Q: The target is a DUF1524 domain-containing protein from Enterococcus faecalis.

Target sequence: MISDRYLTYFDQVFPDYLPNPVPKKYTWNEFLLDNFTKFDRVHQDPQLKRFAELTHSIGNITVVPLGFNSGRSLSFKDYWDYSLEQLSIFLASFHSWESYVHTYEMQPFLNEQYQPVALWKNHLKKDPFILPQNIEEINEYLVQVNQRIEKRGQRIVNRL

Starting minibinder: MRDEFKELLKRVLKHLHKEASGDDVDVKVYDRDSPDYDEDDVEDALKDIDDVYDVWNLGGLDFVVVVRRRRR

Backbone model:
Amino acid sequence: MISDRYLTYFDQVFPDYLPNPVPKKYTWNEFLLDNFTKFDRVHQDPQLKRFAELTHSIGNITVVPLGFNSGRSLSFKDYWDYSLEQLSIFLASFHSWESYVHTYEMQPFLNEQYQPVALWKNHLKKDPFILPQNIEEINEYLVQVNQRIEKRGQRIVNRL
Amino acid sequence: MRDEFKELLKRVLKHLHKEASGDDVDVKVYDRDSPDYDEDDVEDALKDIDDVYDVWNLGGLDFVVVVRRRRR
Repeated sequence: MISDRYLTYFDQVFPDYLPNPVPKKYTWNEFLLDNFTKFDRVHQDPQLKRFAELTHSIGNITVVPLGFNSGRSLSFKDYWDYSLEQLSIFLASFHSWESYVHTYEMQPFLNEQYQPVALWKNHLKKDPFILPQNIEEINEYLVQVNQRIEKRGQRIVNRL
Repeated sequence: MRDEFKELLKRVLKHLHKEASGDDVDVKVYDRDSPDYDEDDVEDALKDIDDVYDVWNLGGLDFVVVVRRRRR
């Protein structure tokens, strides 16, 4: 399900591509289907299309400690880098972050010091509420996140 | 394709937990987009969790995933 905050920023970039009203359980697969027949900007933005296709991939799923989801900011749940920053702080307080990284193959999102990598230029600054504000920044994030989801998915598959 | 992904996810999570810690885990995957989705089933799955992993979806995923450590 696409979060309300992500839909708000998406609608600024692609006005009139969302149904009105947006369904309660609106997914990236439904978004792609709705826009497949409209010859819209989604077909012209391969990274947005790829991000929607990767929604249900093993590289885009993980498990978290009990209670983490209820404590996570609703504003950032669709952003890998913000979510991983908060998860790493939470798990580091239990000395569990590095073992979690190896268990769930989180390395593609991290540098060599196990720190989440910034996925766009203003990410992970001391103001955690700075979000992408235009199409170029959204695309910067999408390029980075898609590559890392794909790499993580491949690492997981290689362990099977 | 959604059902195949759910089964892949269960297999992957069981394997990763077994490899990392030796734990056998039960994995239940609930599809919020399924016409069979029932929030009471999710609440029941969470009710008897002993030593547990929470449900996560990231990037707008439509699944609820419950991972429960099995007794040995």

A: Every structure and effect described here comes from a computer prediction, not a measurement.

Q: In the binder's first helix, F5 rests on target H56, S57 and I61, and A20 on target T103. Binder loop residue V55 grazes target V64 and N69. What does F5A+A20V+V55I do to predicted binding?

A: It weakens predicted binding, so the starting design remains the running best. The complex is too uncertain to show new contacts or separate the substitutions.

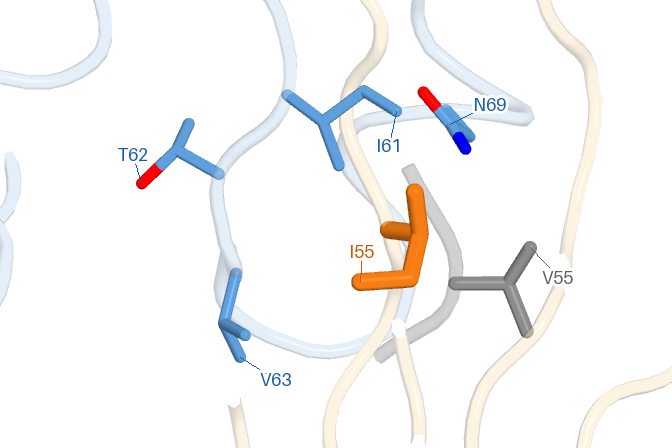
V55I near target I61, T62, V63 and N69, with the old side chain gray, the new one orange and the target's residues blue. Here and below, any dashes link polar atoms that lie close in one sampled model; the description keeps to bonds found in a majority of the models.

Q: In the binder's loop, D50 has no stable target contact, while L58 lies against target W80 and hydrogen-bonds through its backbone to target N60. What does D50Y+L58S do to the modelled strength of the complex?

A: It strengthens the modelled complex and becomes the running best. Binder S58 keeps both contacts, touches target F51 and hydrogen-bonds to the backbone of target D78, while binder Y50 makes no lasting contact. A small hydroxyl side chain may suit this partly polar site, though neither substitution is isolated.

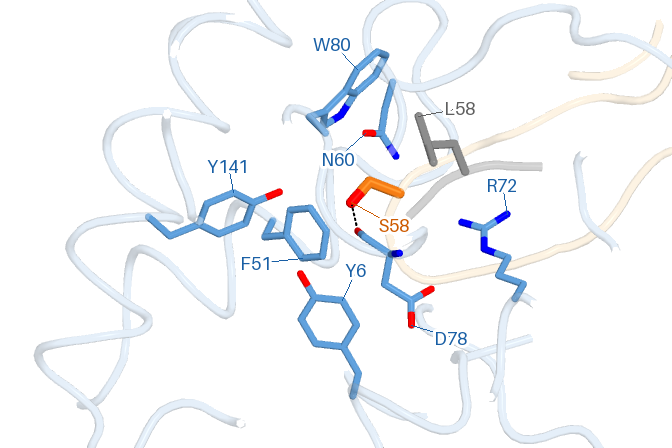
L58S among target F51, N60, D78 and W80.

Q: Binder A20 touches target T103, and binder S58 contacts target F51, N60, D78 and W80. Does A20V+S58A strengthen the binder's predicted hold?

A: No, predicted binding stays roughly where it was, and the running best stands. Binder V20 still meets target T103, while binder A58 only brushes its neighbors. The serine's hydrogen bond seems dispensable, so small size may matter more there.

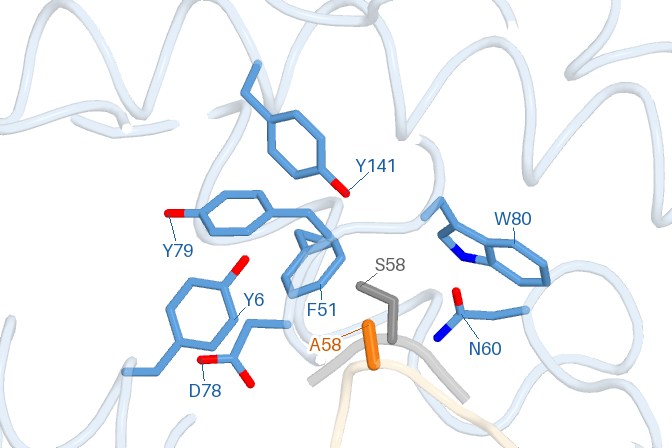
S58A beside target F51, N60, D78 and W80.

Q: Binder E19, in the helix, forms a salt bridge with target R159. Binder D54, in the loop, touches target L66 and hydrogen-bonds to the backbones of target V64 and G67. What does E19I+D54Y do to expected binding?

A: Nothing notable; expected binding holds steady, and neither is kept. Binder I19 trades the salt bridge for packing on target R159. Binder Y54 keeps its backbone bond to target V64 and leans on target L66 and R72. New packing may offset the lost polar contacts.

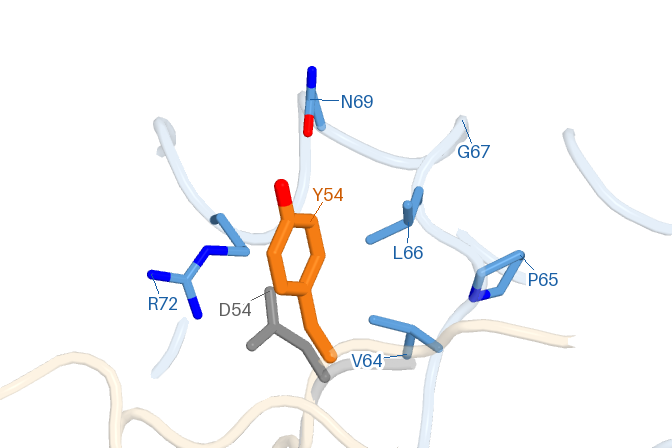
D54Y near target V64, L66, G67 and R72.

Q: Binder L16 and A20 touch target Y104 and T103, respectively. In the binder's loop, G59 hydrogen-bonds through its backbone to target S3 and W28. What does L16S+A20H+G59W do to the computed strength of the complex?

A: It weakens the computed complex greatly and is dropped. No reliable arrangement emerges. Serine removes hydrophobic surface, and tryptophan may crowd a close backbone approach, but any of the three could be responsible.

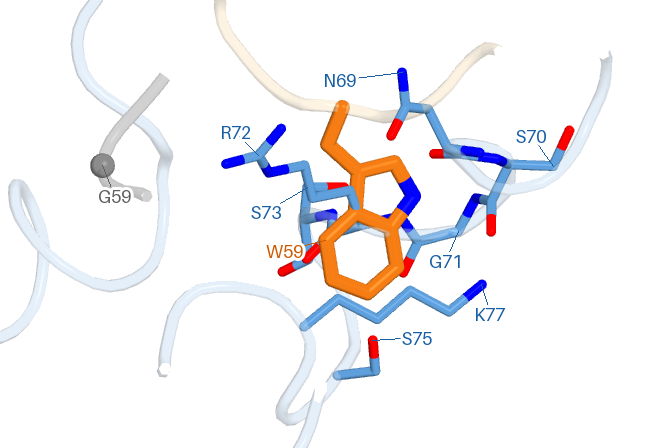
G59W overlaid on the earlier design's pose, near target N69, S70, R72 and K77.

Q: Among the binder's loop residues, R32 skims target N69 and Y53 sits against target V63. Does R32I+Y53T strengthen the predicted hold?

A: No, predicted binding gets far weaker, and the running best stays. The binder's placement becomes uncertain. Threonine may be too small to replace the ring against target V63, though R32I could also contribute.

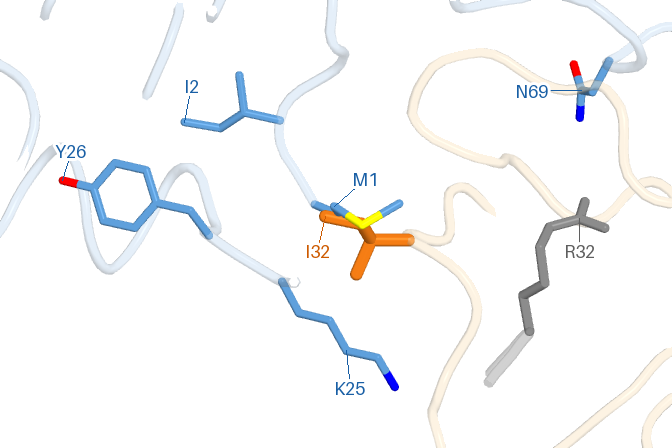
R32I overlaid on the earlier design's pose, near target M1, K25 and N69.

Q: Binder L16 touches target Y104. Binder V55 and N57 both touch target I61, with backbone hydrogen bonds to target N69 and R72, respectively; N57 also meets target N60. What does L16H+V55L+N57H do to modelled binding?

A: It weakens modelled binding and is set aside. There is no dependable structure to inspect. Both polar replacements of binder L16 accompany losses, as do both enlargements of binder V55, but always alongside other substitutions.

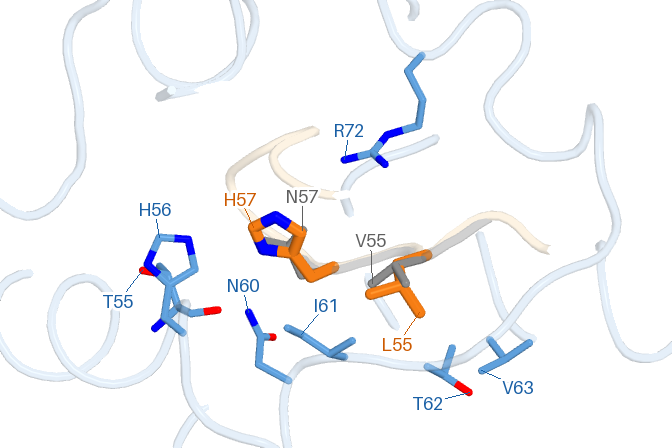
N57H and V55L near target N60, I61, T62 and R72.

Q: Binder D54 has its contacts with target V64, L66 and G67. What does D54L alone do to the predicted strength of the complex?

A: Nothing notable in the prediction, so the aspartate stays. Binder L54 touches target L66 and N69 and retains the backbone bond to target V64. That bond needs no particular side chain, which may explain the tolerance.

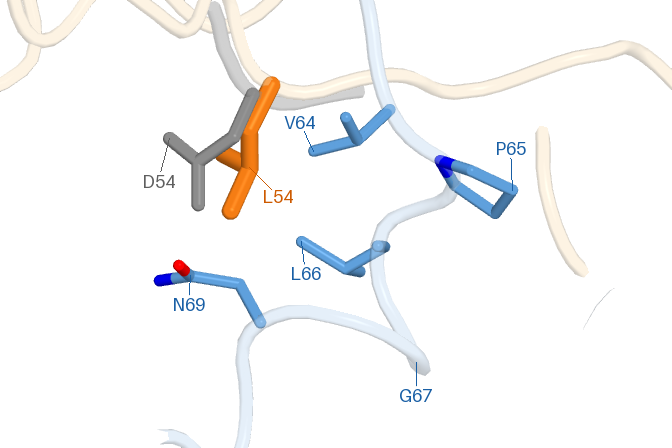
D54L beside target V64, L66, G67 and N69.

Q: On the binder's helix, L13 touches target V63. Binder H15 lies against target R159 and L160 and hydrogen-bonds to the R159 backbone. Does L13Q+H15F strengthen the expected hold?

A: No, expected binding gets weaker, and the pair is discarded. The model cannot place the binder with confidence. Glutamine puts a polar group by a hydrophobic residue, and phenylalanine lacks histidine's hydrogen-bonding nitrogens; either might hurt.

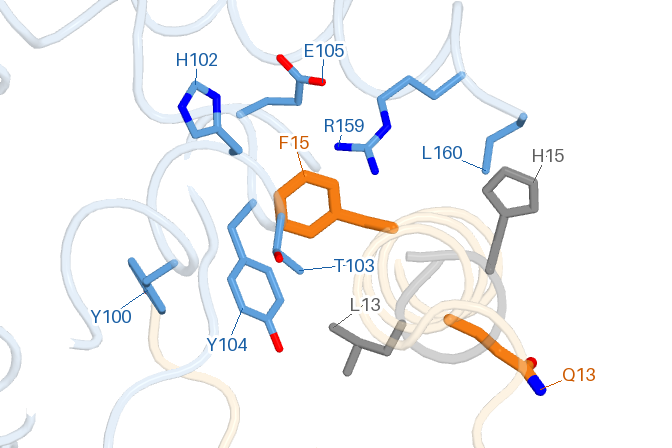
H15F and L13Q overlaid on the earlier design's pose, near target Y104, R159 and L160.

Q: Binder F5 rests on target H56, S57 and I61. What does F5S do to predicted binding?

A: Predicted binding holds steady, leaving the running best unchanged. Binder S5 gives up the packing but hydrogen-bonds to the backbone of target H56. The ring appears optional, hinting that its removal alone may not explain the outcome of F5A+A20V+V55I.

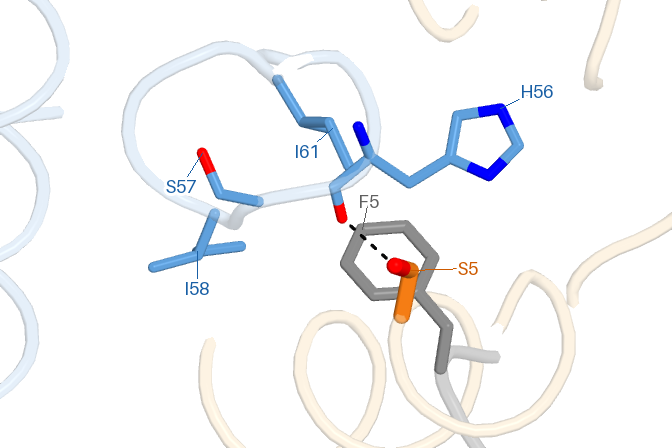
F5S beside target H56, S57 and I61.

Q: Binder V12, in the helix, touches target I58, I156 and L160, while K28, on a binder strand, has no persistent contact. In the binder's loop, W56 covers target T62, V64, F68, R72, W80 and S83 and hydrogen-bonds to the backbones of target T62 and K77. What does V12A+K28E+W56L do to the modelled strength of the complex?

A: It strengthens the modelled complex, and all three enter the running best. Binder A12 still touches target I58 and L160, and binder E28 stays out of contact. Binder L56 keeps target T62, V64, F68 and W80, including the T62 backbone bond. Binder G60 and L61 gain backbone hydrogen bonds to target W28 and M1, respectively. Smaller side chains may let the loop settle better, but no single substitution can be credited.

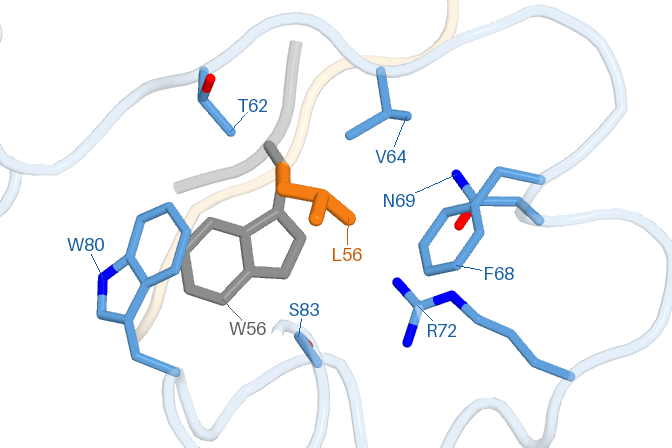
W56L among target T62, V64, F68 and W80.

Q: Binder L16 now touches target Y104, I156 and R159. Does L16M strengthen the computed hold?

A: No, computed binding stays about the same, so leucine remains. Binder M16 still meets target Y104 and I156. A similarly sized hydrophobic side chain seems to serve equally well.

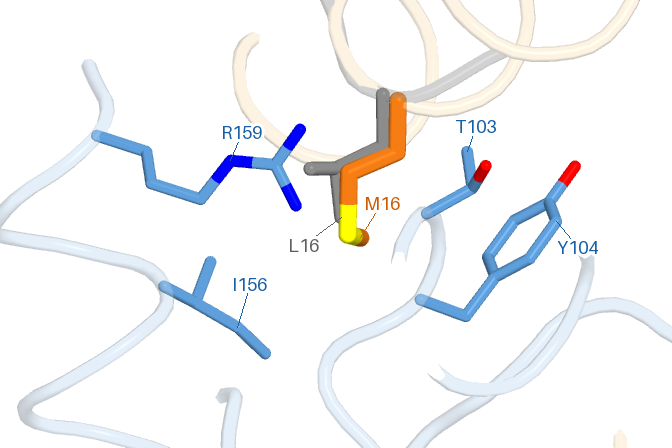
L16M near target Y104, I156 and R159.

Q: Binder D62, in the loop, hydrogen-bonds to the backbones of target M1, W28 and N29. It also touches target T27, W28 and H56, with a bond from its own backbone to H56. What does D62W do to predicted binding?

A: It weakens predicted binding sharply and is not kept. Binder W62 touches target N29 and H56 and retains the H56 bond, but the other hydrogen bonds vanish. A bulky ring probably cannot replace a compact carboxylate that accepts bonds from backbone NH groups.

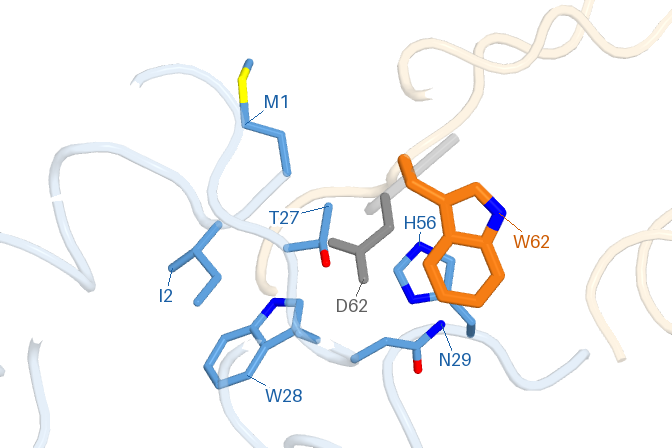
D62W among target M1, W28, N29 and H56.

Q: With binder D62 bonded to that same stretch of target M1, W28 and N29, what does D62N do to the expected strength of the complex?

A: It weakens the expected complex, though less than tryptophan, and aspartate stays. Binder N62 keeps bonds to target M1 and H56 but loses those to target W28 and N29. Since the shape is nearly identical, the charge or the second accepting oxygen probably matters.

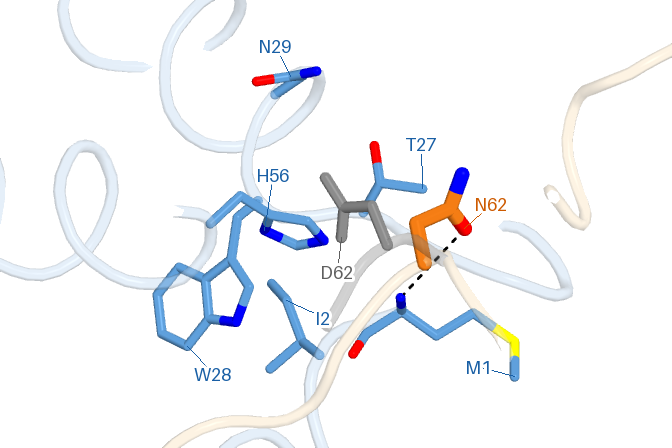
D62N near target M1, W28, N29 and H56.

Q: Starting again from binder D62 and its bonds to target M1, W28, N29 and H56, does D62L strengthen the modelled hold?

A: No, modelled binding gets much weaker, and the running best stands. Binder L62 has no lasting target contact, and binder G59, G60 and L61 lose backbone hydrogen bonds. The carboxylate appears to anchor this stretch of loop.

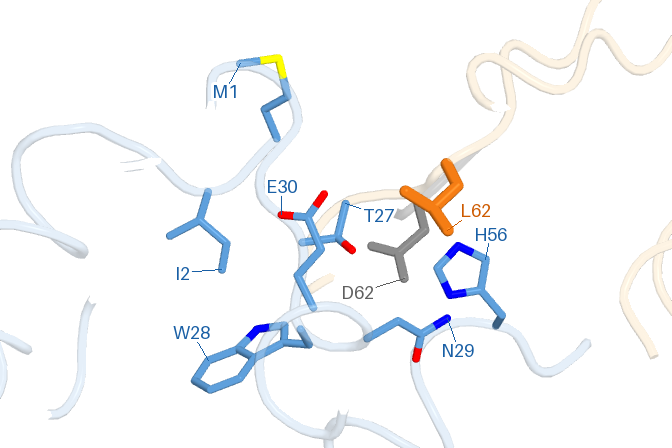
D62L near target M1, T27, W28 and N29.

Q: Binder Y53 lies across target V63, P65 and L66. Binder D54 touches target N69 and pairs backbones with target V64. What does Y53L+D54Q do to predicted binding?

A: It weakens predicted binding greatly, and both are dropped. Binder L53 reaches only target V63, while binder Q54 keeps its contacts and adds target L66 and a hydrogen bond to the target N69 backbone. Because binder position 54 tolerates other substitutions, losing the ring is the likelier cause, though this is not isolated.

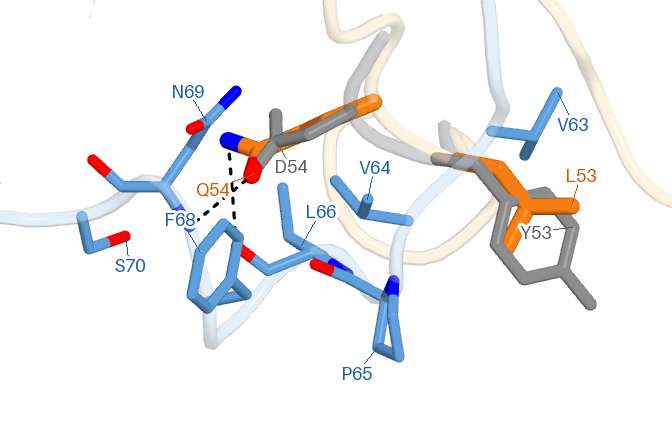
D54Q and Y53L along target V63, V64, P65, L66 and N69.

Q: With binder Y53 on target V63, P65 and L66, what does Y53F do to the computed strength of the complex?

A: It strengthens the computed complex greatly and becomes the running best. Binder F53 touches the same residues, so the contacts alone do not explain the gain. Plausibly, this nonpolar patch favors a ring without a hydroxyl that is costly to bury.

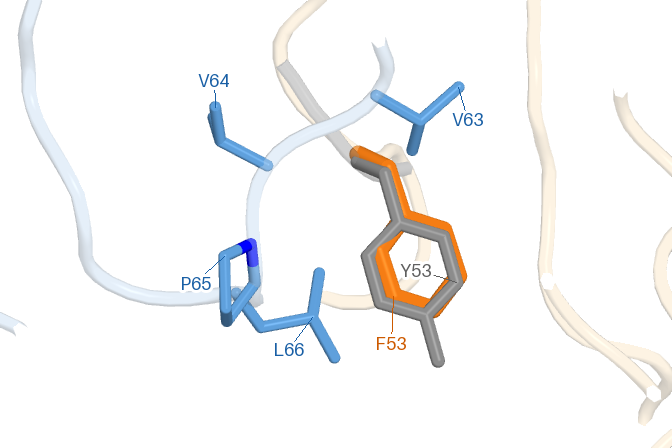
Y53F against target V63, P65 and L66.

Q: Which design is best overall?

A: That one, carrying V12A+K28E+D50Y+Y53F+W56L+L58S. It is predicted to bind far better than the start, with a confidently modelled interface.

Final sequence: MRDEFKELLKRALKHLHKEASGDDVDVEVYDRDSPDYDEDDVEDALKDIYDVFDVLNSGGLDFVVVVRRRRR

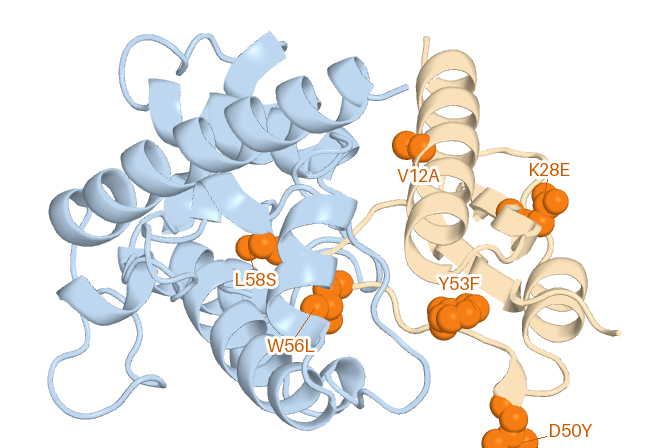
The whole final complex, with the target pale blue, the binder pale orange and side chains that differ from the start as orange spheres.

Q: What does this target want from a binder?

A: The predictions favor a loop with two anchors: phenylalanine at binder position 53, over target V63, P65 and L66, and aspartate at binder position 62, facing the backbones of target M1, W28 and N29. Between them, binder residues 54, 56 and 58 to 61 make backbone hydrogen bonds. Leucine at binder 56 and a small residue at 58 suit the surface around target W80, although both come from combined substitutions.

On the binder's helix, the predictions favor nonpolar side chains: alanine at 12 by target I58 and L160, leucine at 13 by target V63, and leucine or methionine at 16 by target Y104 and I156. Binder positions 5 and 54 look permissive, as do 19 and 20 in the pairs tried.

The clearest thing to avoid is replacing binder D62, even with asparagine. On evidence from combined substitutions only, the predictions also discourage losing the ring at binder 53, adding bulk at 55 or 59, and putting polar residues at 13 or 16.